The starting design was a 118-residue nanobody modelled against the bacteriophage antitermination protein Q from Salmonella enterica. All structures were computed, and every statement about binding is a prediction drawn from a modelled interface rather than a measurement.

Target sequence: HTYMNHMLICEYLWLQMHDRLRASRKRITDDMTGNLIALAGIMTWNAGQLMSGKENAEIFAPSYAAQEIGVSDKAWWKSYKKHWKFMYDKCAELDLNALEKLMKKI

Starting nanobody sequence: QVQLVETGGGLVQAGGSLRLSCATSGFISDIFLSGWYRQAPGKERELVASITVLGTILYADSVKGRFTISRDNAKNTISLEMNSLKPDDTAVYYCNIIYLFGPNRNNWGQGTQVTVSS

In silico complex, binder last:
Amino acid sequence: HTYMNHMLICEYLWLQMHDRLRASRKRITDDMTGNLIALAGIMTWNAGQLMSGKENAEIFAPSYAAQEIGVSDKAWWKSYKKHWKFMYDKCAELDLNALEKLMKKI
Amino acid sequence: QVQLVETGGGLVQAGGSLRLSCATSGFISDIFLSGWYRQAPGKERELVASITVLGTILYADSVKGRFTISRDNAKNTISLEMNSLKPDDTAVYYCNIIYLFGPNRNNWGQGTQVTVSS
Repeated sequence: HTYMNHMLICEYLWLQMHDRLRASRKRITDDMTGNLIALAGIMTWNAGQLMSGKENAEIFAPSYAAQEIGVSDKAWWKSYKKHWKFMYDKCAELDLNALEKLMKKI
Repeated sequence: QVQLVETGGGLVQAGGSLRLSCATSGFISDIFLSGWYRQAPGKERELVASITVLGTILYADSVKGRFTISRDNAKNTISLEMNSLKPDDTAVYYCNIIYLFGPNRNNWGQGTQVTVSS
């Protein structure tokens, strides 16, 4: 089901983001955690749309993603744009069949 | 709006155990991340343990092997079993749940005090 693939991708993106932030030892505020999870959800939607094969798949542009999660343009350019790029790159690496098997073993 | 109520805190001697519980109001659908944070005096709040909607658990390095997070969806509770407690575990412990969507995605409880005496 599309919903199950959505949750698998979103959880994958969050776990990848968590590992990245922990490795950097940068402190993450409580608000940032919620915002990053929301970004992972939006990126997951984009990935699902692109994977659907639909001729006119509707995806969220970065500026819309910033607006949707409610951060200022300044916060977006300073902090969240790099995290959005990271998540985009992870989706580009994504293999749904392999991810599904990996998440079941966890 | 979701309400979170922590219970189970208290005073315990080093080496002892406590079990914290967090009762959530009303529903469990779309909870993406559940967890426990703590804040010691003069320190910033830090993650202790979290569990995702699909069941993946993450622990802070300082508590691995000593603390266990669990979730009971039927009882709408998130629990933290704390064993081998150290004075450094002294803090206010907060329950947190994060929804993937909606206007109130990030929700916190009021906190429960845990004090570990030497």

Residues are numbered sequentially along each chain, without an antibody numbering scheme. The nanobody lay across a largely helical surface. Phe32 and Leu33 of CDR1 met target Trp14 and Ile37, while Ile98 and Leu100 of CDR3 also rested on Ile37. CDR2 followed the target helix from Met7 to His18, with its Thr52 and Thr56 hydrogen-bonded to target Glu11. Framework residues Glu44, Arg45 and Asp61 formed salt bridges with target Arg27, Asp30 and Arg22, respectively. Each trial was made on, and compared with, the best design so far, termed the baseline.

In the first trial, Ile57Lys+Leu100Ile was predicted to be highly beneficial for binding relative to the starting design. Position 57 in CDR2 made no lasting contact with either side chain. In CDR3, Leu100 had lain against target Cys10 and Ile37, whereas Ile100 met Met7 and Cys10. The β-branched side chain may have fitted this nonpolar patch better, although the two effects could not be separated. Both substitutions entered the baseline.

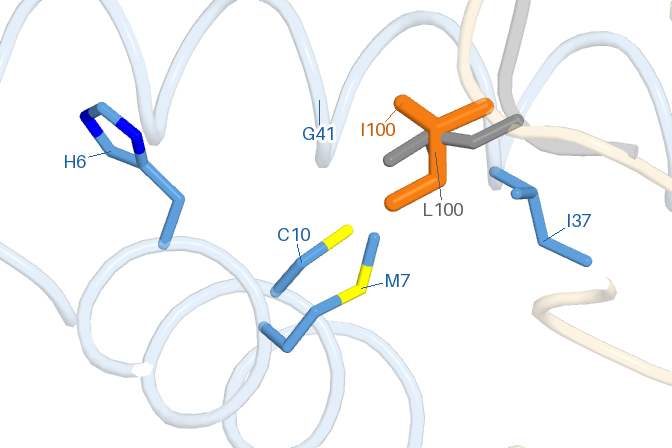
Leu100Ile beside target Met7, Cys10 and Ile37, with the old side chain in gray, the new one in orange and target residues in blue. These views use one predicted model apiece and draw its polar contacts as dashes; a bond that most other predictions lack is treated as absent in the text.

Applied to this baseline, Leu33Phe+Thr52Ser+Ile98Val+Arg105Lys strongly disfavored binding in the model. The variant could not be placed reliably, so its contacts were unknown. Leu33 and Ile98 had shared target Ile37, Thr52 had bonded to Glu11, and Arg105 had touched Ala38. Though chemically conservative, these changes may together have spoiled a close fit.

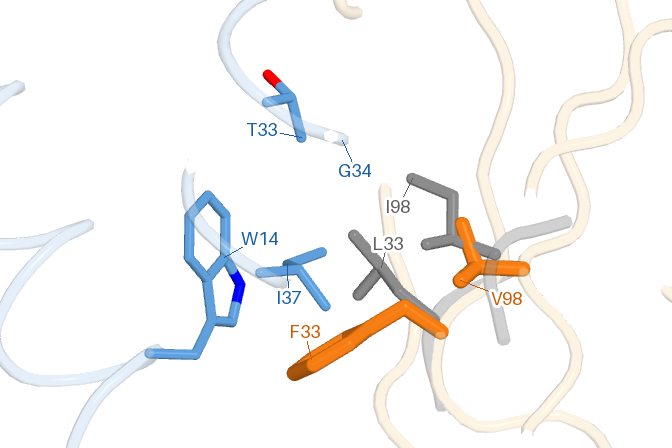
Leu33Phe and Ile98Val, overlaid on the baseline pose, near target Trp14, Thr33, Gly34 and Ile37.

The Val53Ala+Asn104Arg variant was predicted to lose much of its affinity. Val53 in CDR2 had only grazed target Met7 and Glu11, and Asn104 in CDR3 had no stable partner. No dependable pose emerged, and such sparse contacts did not explain why.

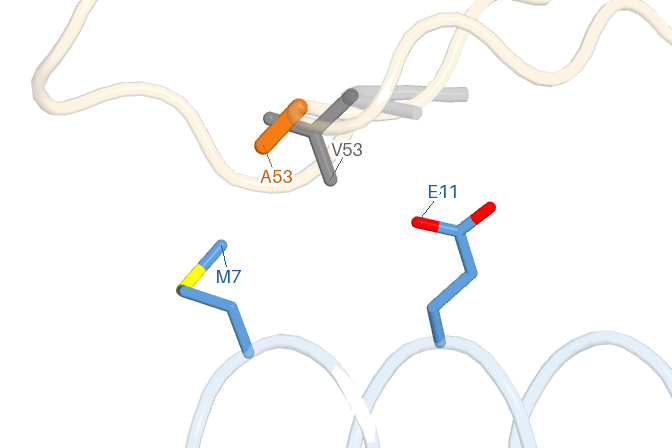
Val53Ala beside target Met7 and Glu11.

Predicted affinity after Leu54Ile+Asn104Arg was greatly reduced. Leu54 in CDR2 had lain against target Leu8 and Glu11 and made a backbone hydrogen bond to the latter. Isoleucine branches closer to the backbone and might have disturbed this arrangement, but without a credible pose neither substitution could be held responsible.

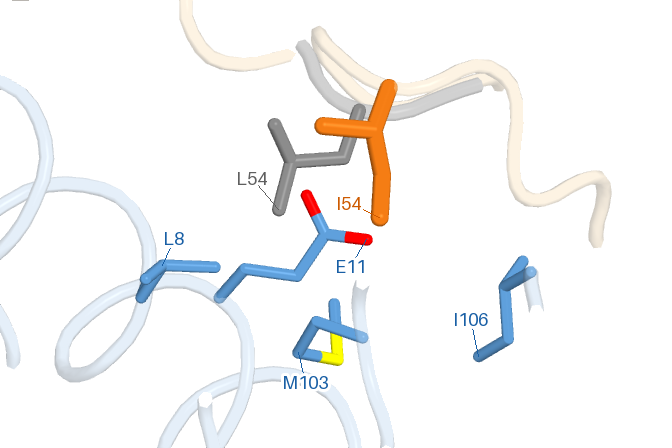
Leu54Ile, overlaid on the baseline pose, near target Leu8 and Glu11.

The Leu33Lys+Leu58Asn variant was modelled as engaging the target far less strongly than the baseline did. Leu33 had covered target Trp14 and Ile37, and Leu58 in CDR2 had covered Leu15 and His18. Charged or polar groups are costly to bury against such largely nonpolar surfaces, which plausibly explained the absence of a settled pose.

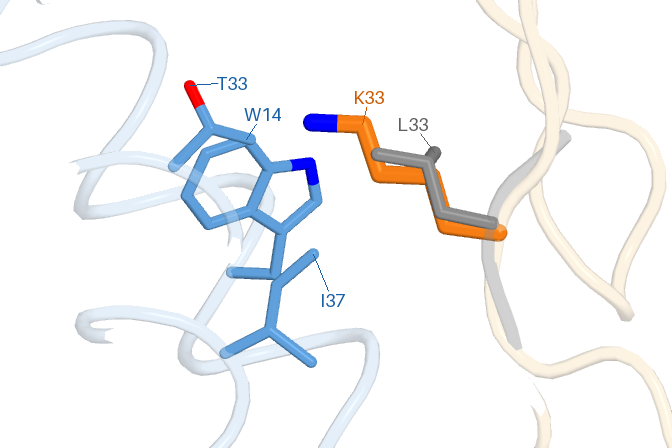
Leu33Lys, overlaid on the baseline pose, near target Trp14, Thr33 and Ile37.

Phe32Leu+Leu33Phe+Leu54Lys+Arg105Trp was likely to be highly detrimental to binding, and its placement was uncertain. The aromatic ring of Phe32 had spanned target Cys10, Glu11, Trp14 and Ile37, and moving the ring to the neighboring position evidently did not preserve the modelled fit. The variant also put a charge where Leu54 had met target Leu8 and a bulky indole where Arg105 had met Ala38, so several causes were possible.

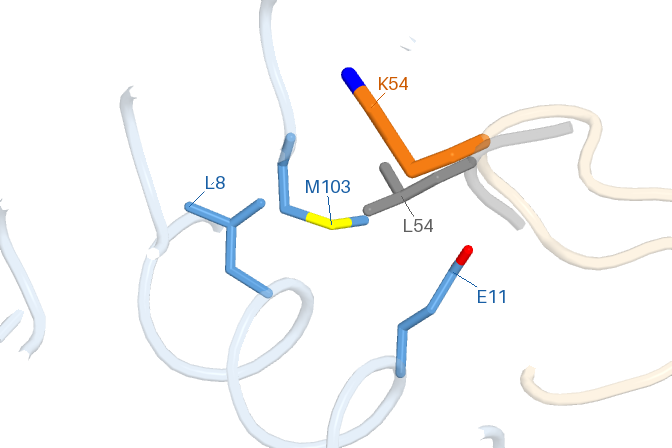
Leu54Lys, overlaid on the baseline pose, near target Leu8 and Glu11.

Introducing Leu54Ile+Tyr99Pro strongly disfavored predicted binding, and no trustworthy complex was obtained. Besides altering the contact with target Leu8 and Glu11, it replaced a CDR3 tyrosine that had no consistent partner. Proline restricts the backbone and lacks an amide hydrogen, so it may have displaced the adjacent Ile98 and Ile100, both of which touched the target.

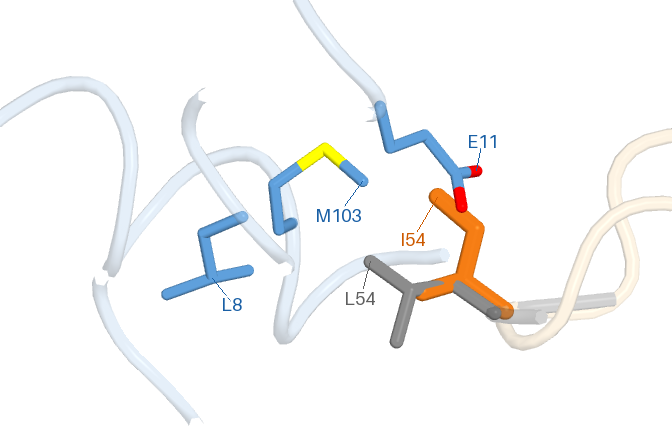
Leu54Ile, overlaid on the baseline pose, beside target Leu8, Glu11 and Met103.

The Ile28Thr+Val53Ala+Leu54Ile+Asn104Arg variant gained predicted affinity and became the baseline. Where Asn104 had been unengaged, Arg104 hydrogen-bonded to target Asn35 and the backbone of Ile69 and lay against Ala38 and Ile69, as suits a long side chain with a polar tip. Ala53 rested on target Met7, and Ile54 kept Leu8 and Glu11 but lost the backbone hydrogen bond. In the framework, Glu44 reached target Thr29, and Arg45 added packing and a backbone hydrogen bond with target Asp30.

Position 28 in CDR1 made no persistent contact before or after. Since Asn104Arg had fared poorly with either Val53Ala or Leu54Ile alone, the gain appeared to depend on the combination or on an indirect effect of the binder's Thr28, which the contacts did not resolve.

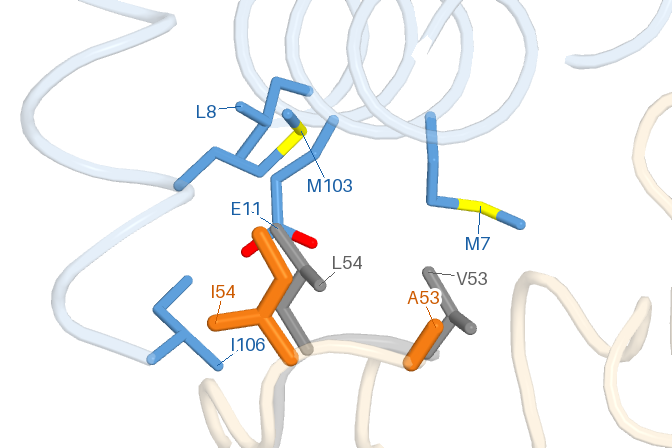
Leu54Ile and Val53Ala beside target Met7, Leu8 and Glu11.

After Phe32Gly+Ile98Val, computed affinity fell sharply and the pose was indeterminate. Phe32 now covered target Met7 as well as Cys10, Glu11, Trp14 and Ile37, and Ile98 also touched Ile37. Deleting the ring and shortening the isoleucine probably left a hollow in the hydrophobic center of the interface.

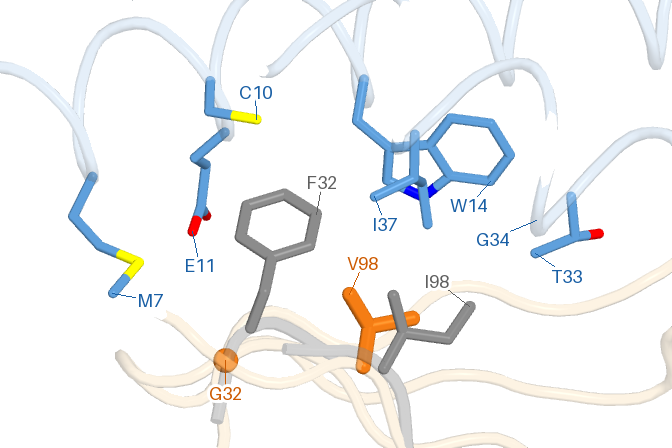
Phe32Gly and Ile98Val, overlaid on the baseline pose, near target Cys10, Trp14 and Ile37.

The Ile100Leu+Arg104Asn variant was predicted to engage the target much more weakly than the baseline, with no well-defined pose. Both CDR3 positions had reverted to their starting residues. Ile100 had contacted target His6, Met7 and Cys10, while Arg104 had reached Asn35 and Ile69, probably beyond the span of asparagine. The result agreed with the earlier gains without apportioning them.

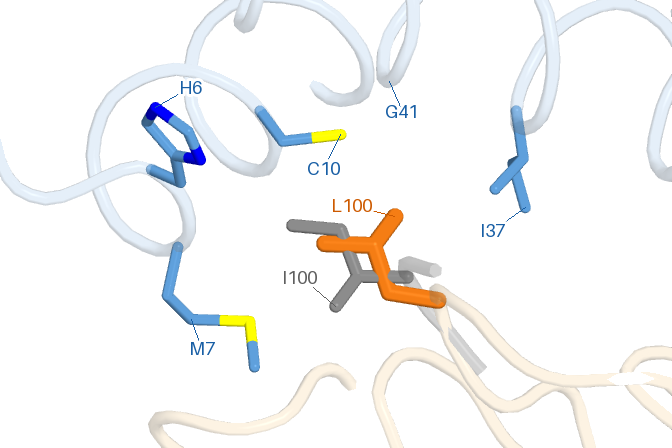
Ile100Leu beside target His6, Met7 and Cys10.

Relative to the baseline, Ser29Thr+Asp30Gly+Tyr59Lys+Arg104Thr was expected to be very harmful to binding. Here the variant could be placed, and the short Thr104 retained none of the arginine's contacts with target Asn35, Ala38 and Ile69. Lys59 also lost the tyrosine's faint contact with target His18 and Arg22. In the binder's CDR1, position 29 stayed unengaged and Gly30 merely brushed target Tyr3. Loss of the arginine was the most evident explanation, though it was not tested alone.

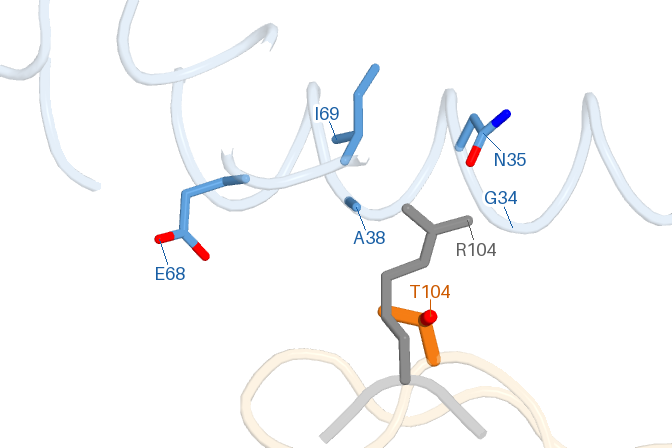
Arg104Thr beside target Asn35, Ala38 and Ile69.

When applied to the baseline, Leu33Thr+Leu58Tyr weighed heavily against predicted binding and left the placement unresolved. Threonine offered a smaller, more polar surface than Leu33 had presented to target Ile37. Tyrosine may have been too large for the site that Leu58 occupied against target Leu15 and His18.

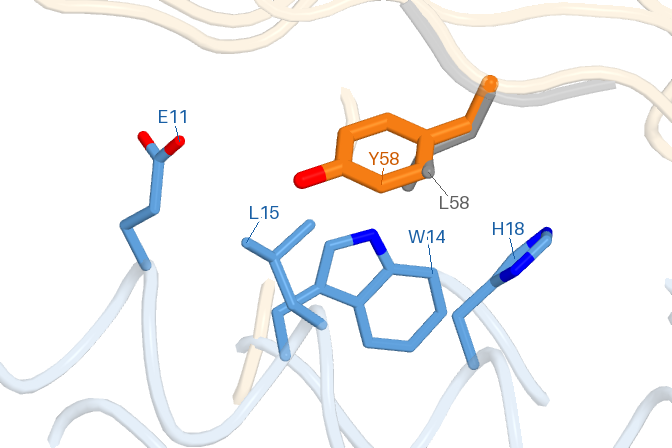
Leu58Tyr, overlaid on the baseline pose, near target Trp14, Leu15 and His18.

The Leu58Phe+Arg104Asn variant suffered a large loss of predicted affinity and had no reliable pose. Phenylalanine kept position 58 nonpolar, but its rigid ring may have matched target Leu15 and His18 less well than leucine. The simultaneous removal of the arginine that had bonded to target Asn35 and Ile69 could equally have accounted for the result.

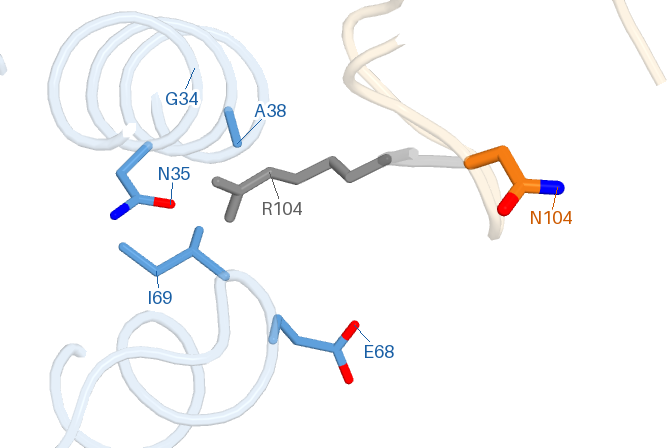
Arg104Asn beside target Asn35, Ala38 and Ile69.

Modelled affinity following Leu33Val+Thr52Tyr was much lower, and the complex was poorly defined. Valine shortened the side chain that had reached target Ile37. Tyrosine retained a hydroxyl but carried it much farther from the backbone, probably too far to reproduce the hydrogen bond between Thr52 and target Glu11.

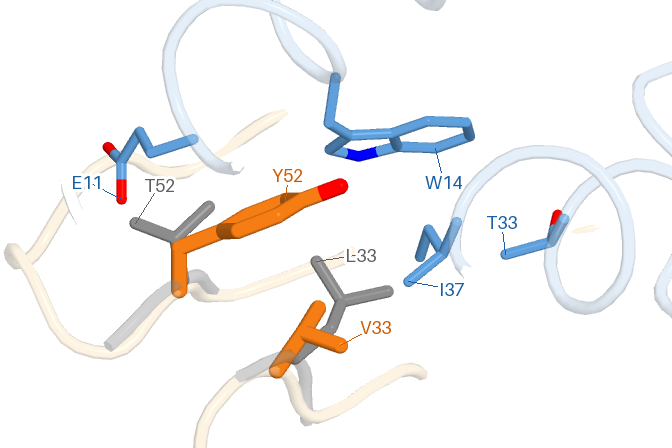
Thr52Tyr and Leu33Val, overlaid on the baseline pose, near target Glu11, Trp14 and Ile37.

The Ala53Tyr+Ile100Pro variant was predicted to engage the target more strongly than the baseline, and replaced it. Ala53 had met only target Met7, whereas Tyr53 also reached Met4, and flexible methionines are good partners for an aromatic ring. Pro100 kept target Met7 but gave up His6 and Cys10. Elsewhere, Phe32 lost target Met7, and Arg104 exchanged its packing on Ala38 and Ile69 for Gly34. The added aromatic surface, a stiffer CDR3 or both may have outweighed these losses.

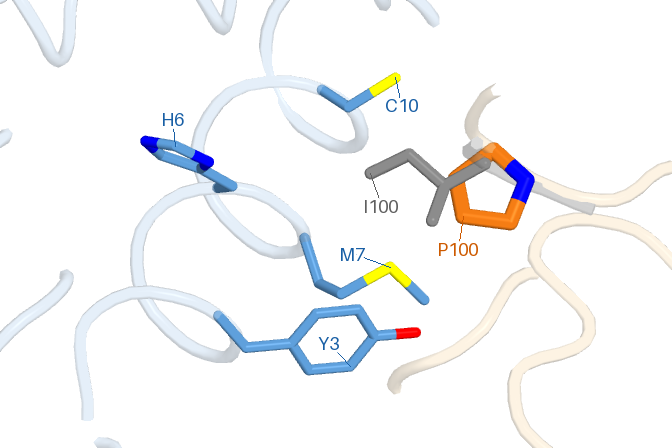
Ile100Pro beside target Tyr3, His6, Met7 and Cys10.

Phe32Ile+Thr52Asn+Thr56Tyr+Leu58Phe was likely to be severely detrimental to binding and yielded no convincing pose. It removed the ring lying on target Trp14 and Ile37, replaced both threonines bonded to Glu11, and enlarged the residue facing Leu15 and His18. Asparagine and tyrosine can donate hydrogen bonds, but presumably not with the geometry of the threonines.

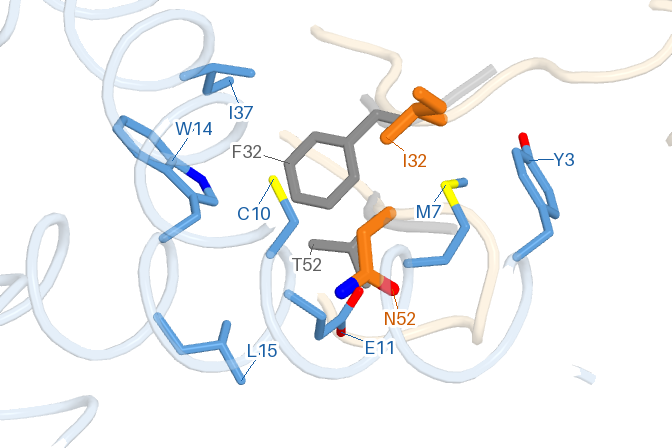
Phe32Ile and Thr52Asn, overlaid on the baseline pose, near target Cys10, Glu11, Trp14 and Ile37.

Made on the same baseline, Ser29Phe+Tyr53Val+Ile54Phe+Arg104Asn strongly disfavored computed binding, and the variant's position was uncertain. The binder's Ser29 had no regular partner, but Tyr53 had covered target Met4 and Met7, and Ile54 had touched Glu11. Arg104 by now formed a salt bridge with target Asp31 alongside its hydrogen bond to Asn35. Neutral asparagine could not keep that charge pair, and the changes in CDR2 may have compounded the loss.

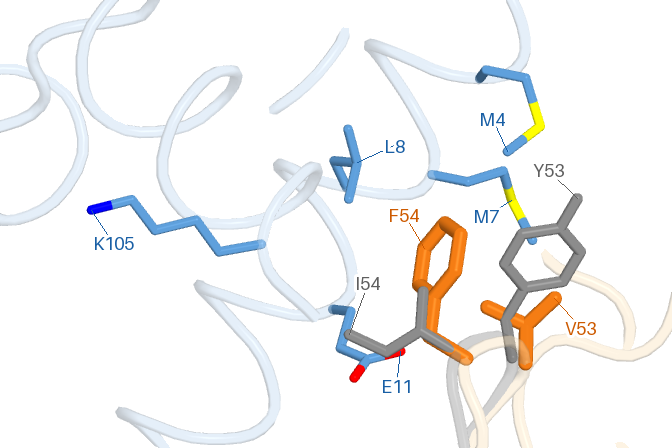
Ile54Phe and Tyr53Val beside target Met4, Met7, Leu8 and Glu11.

The best design overall was therefore that of the fifteenth trial, which differed from the start by Ile28Thr+Val53Tyr+Leu54Ile+Ile57Lys+Leu100Pro+Asn104Arg. It was predicted to bind far better than the starting design, although confidence in its interface was only moderate.

Final nanobody sequence: QVQLVETGGGLVQAGGSLRLSCATSGFTSDIFLSGWYRQAPGKERELVASITYIGTKLYADSVKGRFTISRDNAKNTISLEMNSLKPDDTAVYYCNIIYPFGPRRNNWGQGTQVTVSS

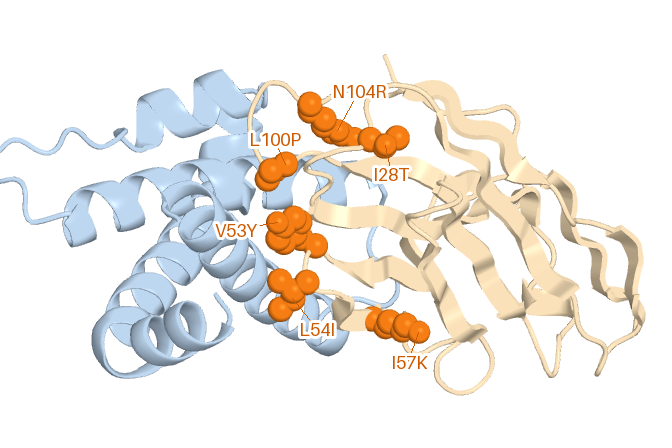
The final complex, with the target in pale blue, the binder in pale orange and the side chains that differ from the start as orange spheres.

Taken together, the predictions favored a hydrophobic center, with aromatic Phe32 over target Cys10, Trp14 and Ile37 and aliphatic Leu33 and Ile98 against Ile37. Along CDR2 they favored small hydroxyl residues, Thr52 and Thr56, for target Glu11, a branched aliphatic residue at 54, and Leu58 against target Leu15 and His18. The best-predicted design placed Tyr53 and Pro100 on the methionine patch at target Met4 and Met7, and the long, cationic Arg104 beside target Asp31 and Asn35. Its framework added salt bridges from Arg45, Glu46 and Asp61 to target Asp30, Arg22 and Arg27, the glutamate pairing with Arg27, although these positions were never varied.

The predictions disfavored variants that shrank Phe32 or Ile98, changed the size or polarity of Leu33 or Leu58, replaced the threonines facing target Glu11, or shortened Arg104 once it was in place. Because every trial combined substitutions, these preferences remained inferences about individual positions, and the same substitution could fare differently in different company.